Mutating a minibinder against a nitrogen regulatory protein

The target is the nitrogen regulatory protein from a BD1-7 clade bacterium.

Target sequence: MIIEHILTPERTACNVATSSKKRTFEFIADRLGQSQPASPCINADNLLEHLNARERLGSTGIGKGIAIPHCRCSDITETIGLLIKLKKPVDFDAPDDQPVDILFVMVVPQDANDQHLQILSSLAELFHQAEFRNQLRKAQTNDELYMAAVNYEKSTQK

Starting binder sequence: MRFLFILYRKYSDGSIREVVFVFPSESGNKIDEFLLNTFRILFDFFASLDDDDDSEPYYEIIRQ

Modelled complex:
């Protein structure tokens, strides 16, 4: 179970109103810079810089309105997830030219390894499933979005 | 039908380190665009993980 392990209700945001890719990354950095349940305070400016640096190498949009922004961060010791559903889709320079309305942000420790690669692969595999995208798009609140993600993953466990 | 997506590094001493992913494909011989984008993202992340200056990352896609 990956989503339940790295995502929390507090790191799940539905109906987010951002007008651009830039504003979306600013929202992400500000939201995670405020999240402090069990880890050191994440420096929002450093996180924004790392997300932007990664995105300059090529869009983290993977198609079908989905993006998986990710970066390494020295402020954390455990992988942190953030699930966002935008109120309106935003141009993300995705390879299929579809604007993005769902983002799963994955911030990993600086010493990331093959396990983090496995997490990224598993997330992409879930988002490849149209039913997963459909269930997330039905959610209307933060709690509904969180539960939709966790329950779908549990149902695929058998 | 399955696709194997293999990421590996070749080191100067001739050793190889690899990571293998298996992706199911239930319809035909085509790799859909979403999977190709997934492979791109995985390769880019893999390439960023190891700072060793004597190695170079590679990938291979095998239909099984």
């Amino acid at each position: 179970m990956i989503i339940e392990h790295i995502l929390t209700p507090e790191r799940t945001a539905c109906n987010v109103a951002t007008s651009s890719k830039k504003r979306t990354f600013e929202f992400i950095a500000d939201r995670l810079g405020q999240s402090q349940p069990a880890s050191p305070c994440i420096n929002a400016d450093n996180l924004l810089e790392h997300l932007n640096a990664r995105e300059r190498l090529g869009s983290t949009g993977i198609g079908k309105g989905i993006a998986i922004p990710h970066c390494r961060c020295s402020d954390i010791t455990e992988t942190i997830g953030l699930l966002i559903k935008l109120k309106k889709p935003v141009d993300f320079d995705a390879p299929d030219d579809q604007p993005v309305d769902i983002l799963f942000v994955m911030v990993v420790p600086q010493d990331a390894n093959d396990q983090h690669l496995q997490i990224l692969s598993s997330l992409a595999e879930l988002f490849h499933q149209a039913e997963f995208r459909n269930q997330l798009r039905k959610a209307q609140t933060n709690d509904e979005l969180y539960m939709a993600a966790v329950n779908y993953e549990k149902s695929t466990q058998k | 039908m399955r696709f194997l997506f293999i990421l590996y590094r070749k080191y100067s001493d001739g050793s190889i380190r690899e990571v293998v992913f298996v992706f199911p494909s239930e319809s035909g011989n085509k790799i859909d665009e979403f999977l190709l984008n997934t492979f791109r993202i995985l390769f880019d992340f893999f390439a960023s993980l190891d700072d060793d200056d004597d190695s170079e990352p590679y990938y291979e896609i095998i239909r099984q």

All structures and outcomes here are computed rather than measured, and real binding may differ.

(1) L7I and F21H, placed in the starting binder, shift predicted binding sharply for the worse. These strand residues originally cover target L117, with F21 also reaching target Q118 and S121. Their replacements only graze that surface. Lost hydrophobic cover is a likely cost, though either mutation could be responsible. The starting design remains the parent, the best design so far.

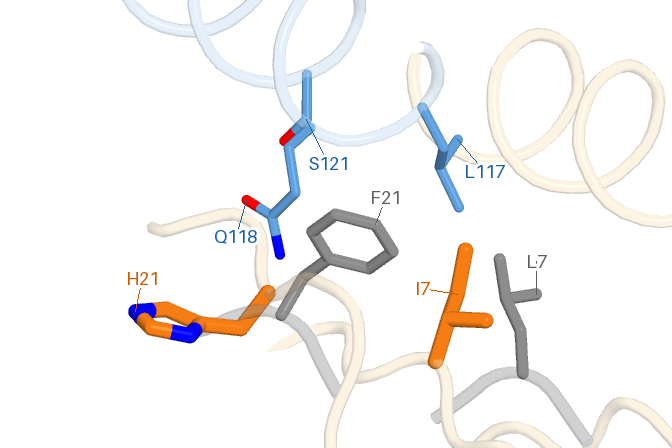
Binder F21H and L7I beside target L117, Q118 and S121, with old side chains gray, new ones orange and target residues blue. Throughout, dashed lines are the polar contacts of just the one model drawn; some don't hold up in repeat predictions, and the text doesn't count them.

(2) Binding is modelled for F21L, L42V and D51N, which together neither help nor hurt appreciably. Binder L21 keeps target Q118, and V42 keeps target L120 and S121. Both let go of target L117, but binder L49 picks it up, perhaps compensating for the smaller side chains. The parent stays.

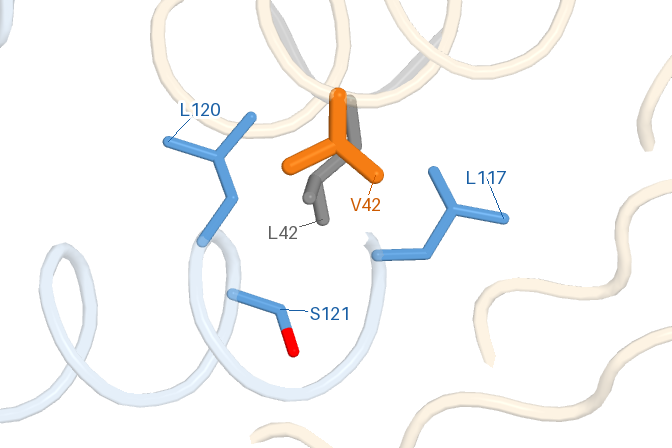
Binder L42V beside target L117, L120 and S121.

(3) A quick pass on F34N and R40F: the pair seems binding-neutral in the prediction. Binder N34 gives up packing against target K64, F127 and H128 but hydrogen-bonds to target D96. Replacing binder R40 sacrifices hydrogen bonds to the target backbone while removing a positive charge near target R54. These trades may cancel, and neither mutation is kept.

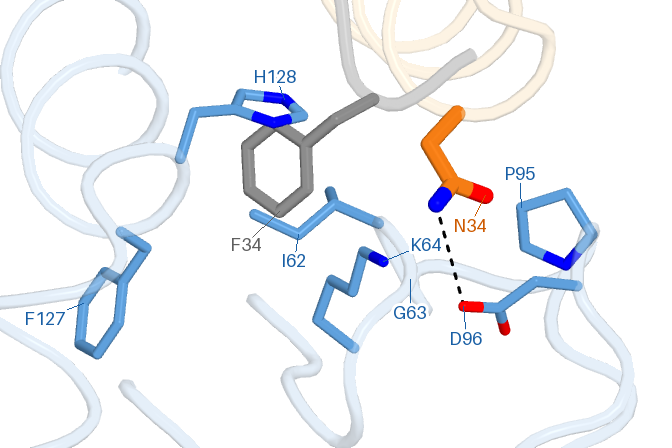
Binder F34N among target I62, G63, K64, D96, F127 and H128.

(4) V19Y, L42Y and D51W, introduced into the parent, make predicted binding much worse. Binder L42 normally sits against target L117, L120 and S121, where a bulky tyrosine may fit poorly. The mutant cannot be placed reliably, so this remains a guess.

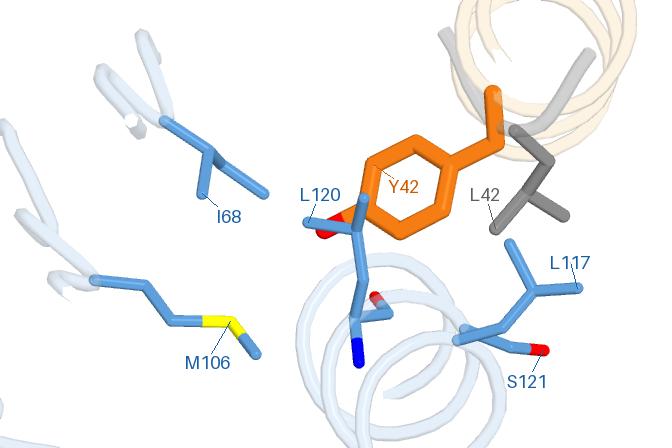
Binder L42Y, overlaid on the parent's pose, near target I68, M106, L117, L120 and S121.

(5) Binding is computed for L42F and D44E, which hurt it badly. Binder E44 preserves the salt bridge to target R54, and F42 keeps leucine's partners while adding target A124. However, binder T38 loses target A124, and binder I41 loses target L120. The larger ring may gain its contact by displacing its neighbours on the helix.

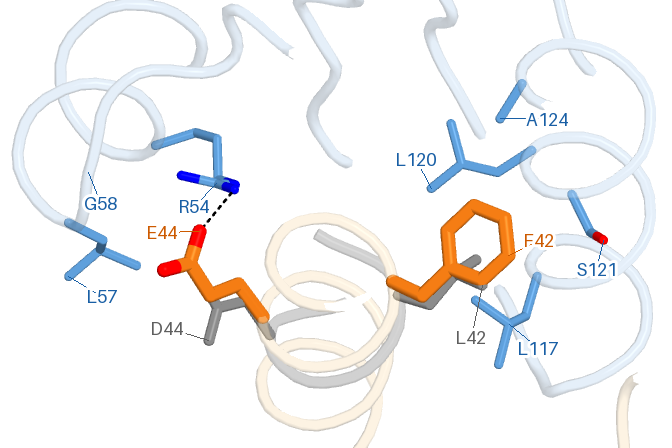
Binder L42F and D44E with target R54, L117, L120, S121 and A124.

(6) A look at F34R and F45Y: predicted binding seems to suffer greatly. Of the target residues around binder F34, arginine retains only H128, abandoning F127 and the I62 to K64 loop. Binder Y45 loses target V108 and H116. Added polarity at these hydrophobic contacts plausibly loosens the helix, but the two effects cannot be separated.

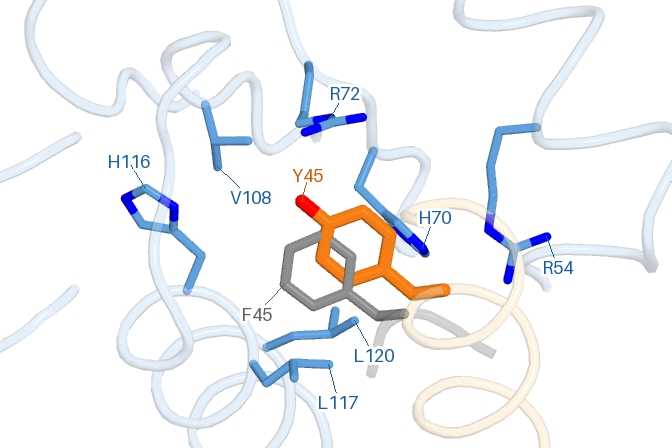
Binder F45Y among target H70, V108, H116, L117 and L120.

(7) F34N, N37W and L42N, placed in the parent, shift predicted binding very unfavorably, and no dependable pose emerges. Since F34N is tolerated in mutant 3, suspicion falls on the others. Tryptophan may crowd target I62 and P95, while binder N42 would put a polar amide against target leucines.

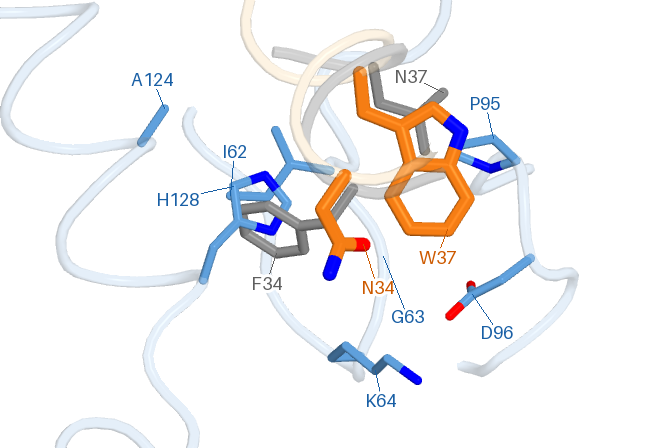
Binder F34N and N37W near target I62, G63, K64, P95, D96 and H128.

(8) Binding is modelled for R40Y, F46R and L49H, which hurt it severely. In the parent, binder F46 covers target L117, and binder L49 rests on target A112 and N113. Charged or polar replacements probably suit these sites poorly, although the mutant's placement is too uncertain to tell.

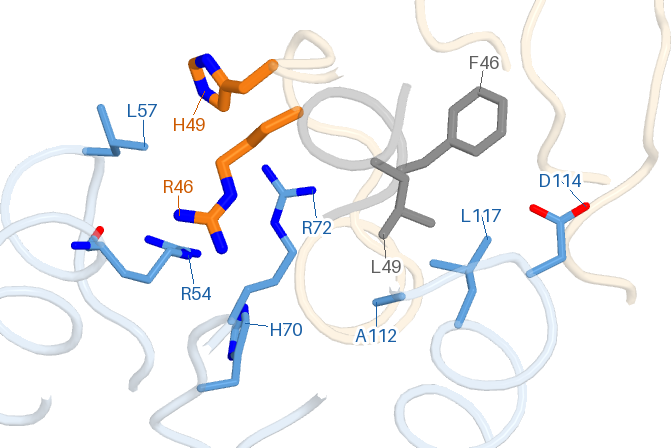
Binder F46R and L49H, overlaid on the parent's pose, near target H70, R72, A112, D114 and L117.

(9) A quick pass on P24A, T38I and I41L: they seem to help predicted binding. Binder I38 keeps threonine's contact with target A124 and adds H128. Binder L41 still meets target T60 and I62, and trades L120 for the target's strand residues I68 and H70. Binder position 24 is marginal before and after. Better nonpolar fit along the helix is the likely gain, though no mutation is tested alone. All three are carried into the new parent.

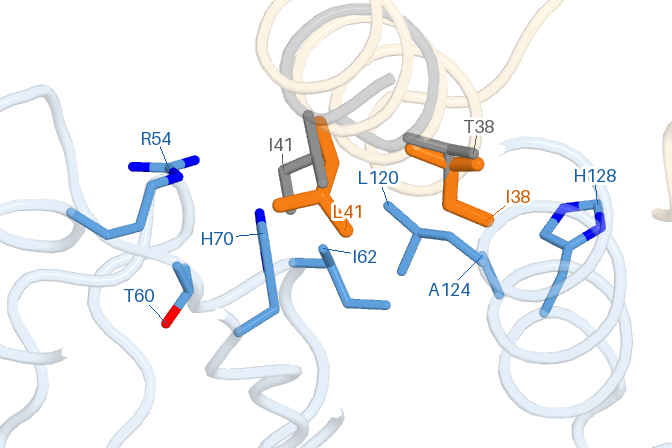
Binder I41L and T38I with target T60, I62, H70, L120, A124 and H128.

(10) E26N, L35A and D44N, added to this parent, shift predicted binding unfavorably. Binder E26 and L35 both lean on target H128, whereas N26 has no lasting contact and A35 only brushes it. Binder position 44 now hardly reaches target R54 with either side chain, so uncovering H128 is the likelier cause. The mutant is dropped.

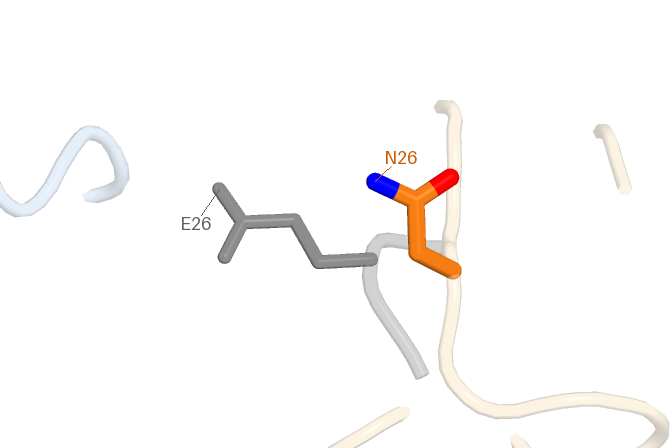
Binder E26N, with the parent overlaid on the mutant's pose and no target residue near enough to draw.

(11) Binding is computed for I38V, L41Y and F45W, which hurt it greatly. Binder L41 and F45 both pack against target H70, and enlarging them together may overfill that space, while valine shortens the side chain facing target A124 and H128. There is no trustworthy pose to confirm this.

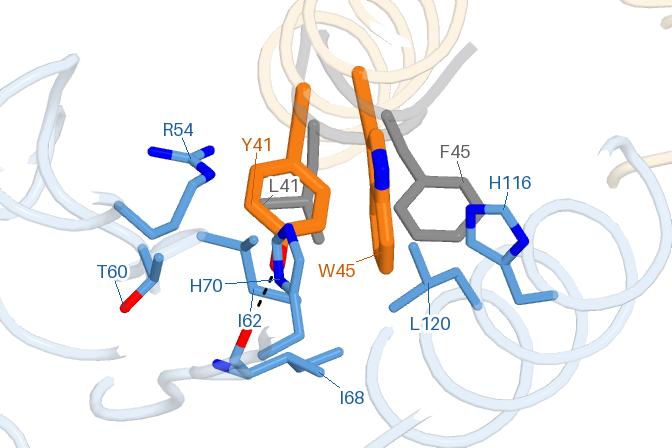
Binder F45W and L41Y among target T60, I62, I68, H70, H116 and L120.

(12) A look at V20I, F34L and I38P: they seem very damaging to predicted binding, leaving the binder's position unresolved. Proline is the natural suspect, since it lacks the backbone NH that a helix uses for hydrogen bonding and replaces a residue packed against target A124 and H128.

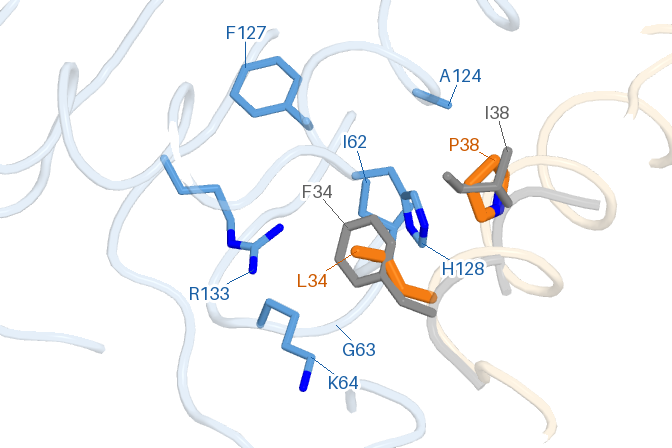
Binder F34L and I38P near target I62, K64, A124, F127 and H128.

(13) E26F, F45R and F46V, placed in the parent, weaken predicted binding drastically. The complex is uncertain, but binder R45 would bring a charge to where phenylalanine meets target V108, L117 and L120. Binder V46 may also be too short to cover target L117.

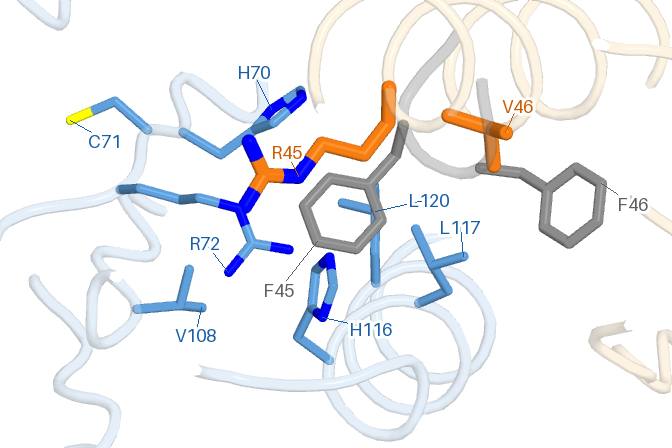
Binder F45R and F46V with target H70, V108, H116, L117 and L120.

(14) Binding is modelled for D32K and L42M, which hurt it heavily and yield no reliable pose. Binder D32 hydrogen-bonds to target H128, and lysine cannot stand in as an acceptor. Methionine stays hydrophobic but lacks leucine's branched shape against target L117 and L120. Either change could matter.

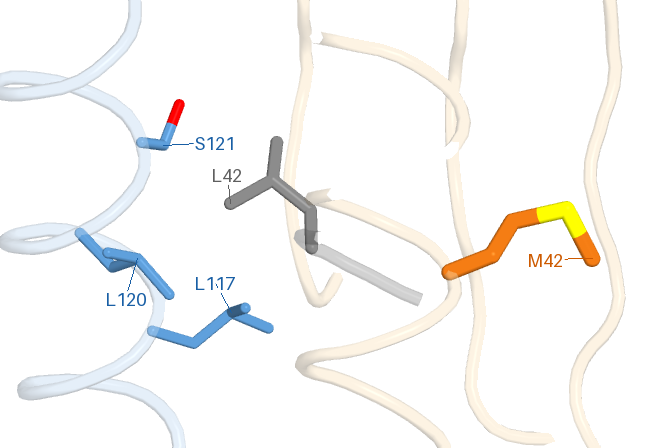
Binder L42M, overlaid on the parent's pose, beside target L117, L120 and S121.

(15) A quick pass on S27E and D51E: predicted binding seems about unchanged. Binder E51 gains a salt bridge to target R72, while binder position 27 stays off the interface. Binder V19 loses target L117, and binder F45 loses target V108, possibly offsetting the new ion pair. The parent is retained.

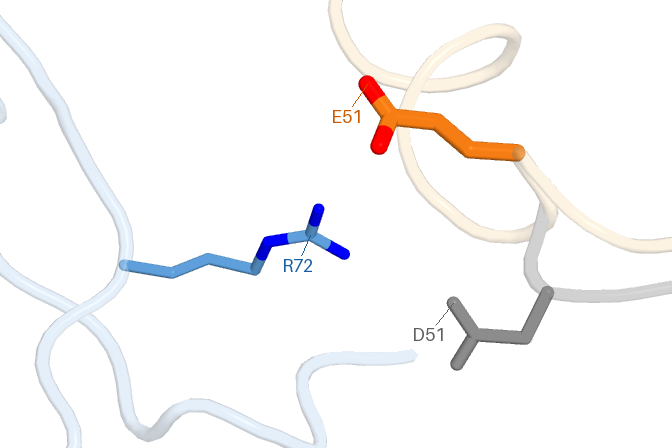
Binder D51E and target R72, with the parent overlaid on the mutant's pose.

(16) R2K, R9V and E26D, introduced into the parent, leave predicted binding roughly where it was. Binder positions 2 and 9 have no persistent contact either way. Binder D26 loses target H128, while binder D51 pairs with target R72. The contact from binder E26 thus looks dispensable, hinting that L35A matters more in mutant 10. Nothing is carried forward.

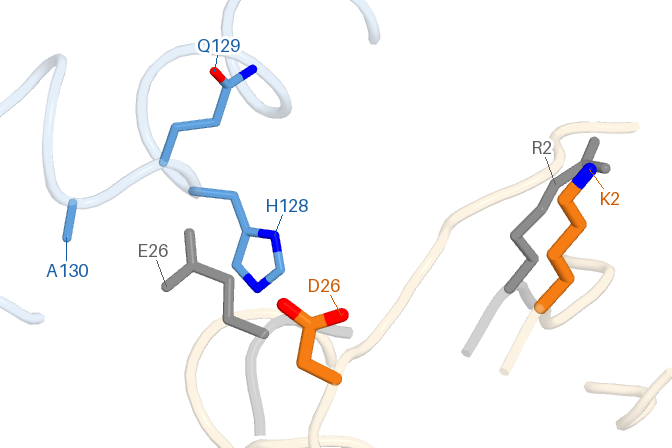
Binder E26D and R2K, shown with target H128, Q129 and A130.

(17) Binding is computed for F21L, F34I and L41N, which hurt it severely. Binder N41 would set an amide against target I62 and I68, and I34 may not span phenylalanine's site between target I62 and H128. F21L is tolerated in mutant 2, but without a credible pose the cause stays open.

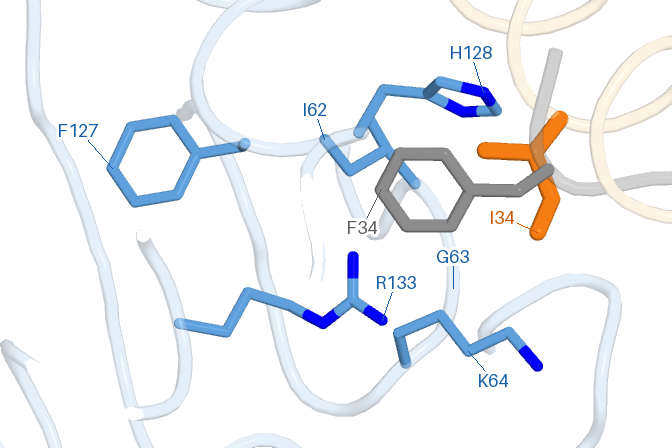
Binder F34I among target I62, G63, K64, F127, H128 and R133.

(18) A look at E33Q and F34M: they seem to help predicted binding. Binder M34 keeps target I62, K64 and H128, exchanging G63 and F127 for I66 and R133. Binder I38 gains target I62 and binder S48 adds a hydrogen bond to target R72, although binder V19 loses its packing. Flexible methionine may follow this surface better than a rigid ring. Binder Q33 makes no steady contact, yet removing a charge there could contribute. Both mutations are kept.

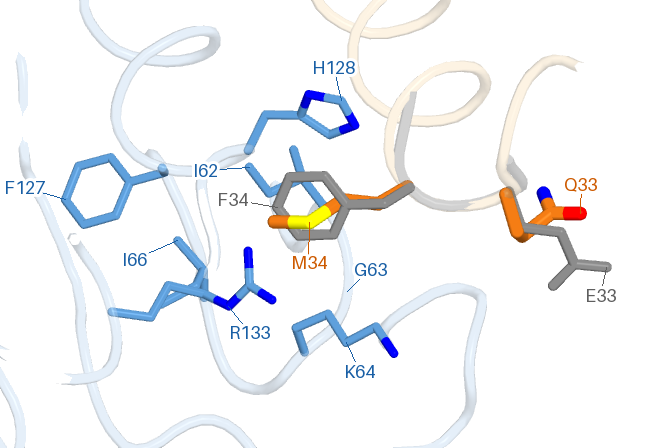
Binder F34M and E33Q with target I62, K64, I66, F127, H128 and R133.

The best design overall is mutant 18, which carries P24A, E33Q, F34M, T38I and I41L. It is predicted to bind better than the start, with a confidently modelled interface.

Final binder sequence: MRFLFILYRKYSDGSIREVVFVFASESGNKIDQMLLNIFRLLFDFFASLDDDDDSEPYYEIIRQ

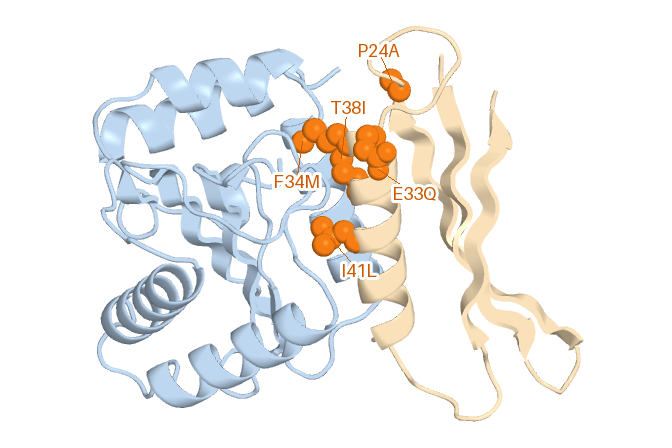
The final complex, with the target pale blue, the binder pale orange and side chains that differ from the start as orange spheres.

The predictions favor a binder helix with a closely fitted hydrophobic face. At one end, they favor methionine at binder position 34 and isoleucine at 38, both bridging target I62 and H128. Further along, they favor leucine at 41 against target I68 and H70, a branched aliphatic residue at 42 against target L120, and phenylalanine at 45 against target H70, H116, L117 and L120. Around this core, binder L7, F21 and F46 give target L117 nonpolar cover, and binder L35 rests on target H128. Binder D32, N37 and S48 supply hydrogen bonds to target H128, the I62 backbone and R72, respectively.

The predictions disfavor aromatic or polar residues at binder positions 41 and 42, larger or charged residues at 45, proline within the helix, and stripping cover from target L117 or H128. An extra salt bridge at the edge brings no evident gain. Because every mutant combines changes, each of these single-position preferences is an inference.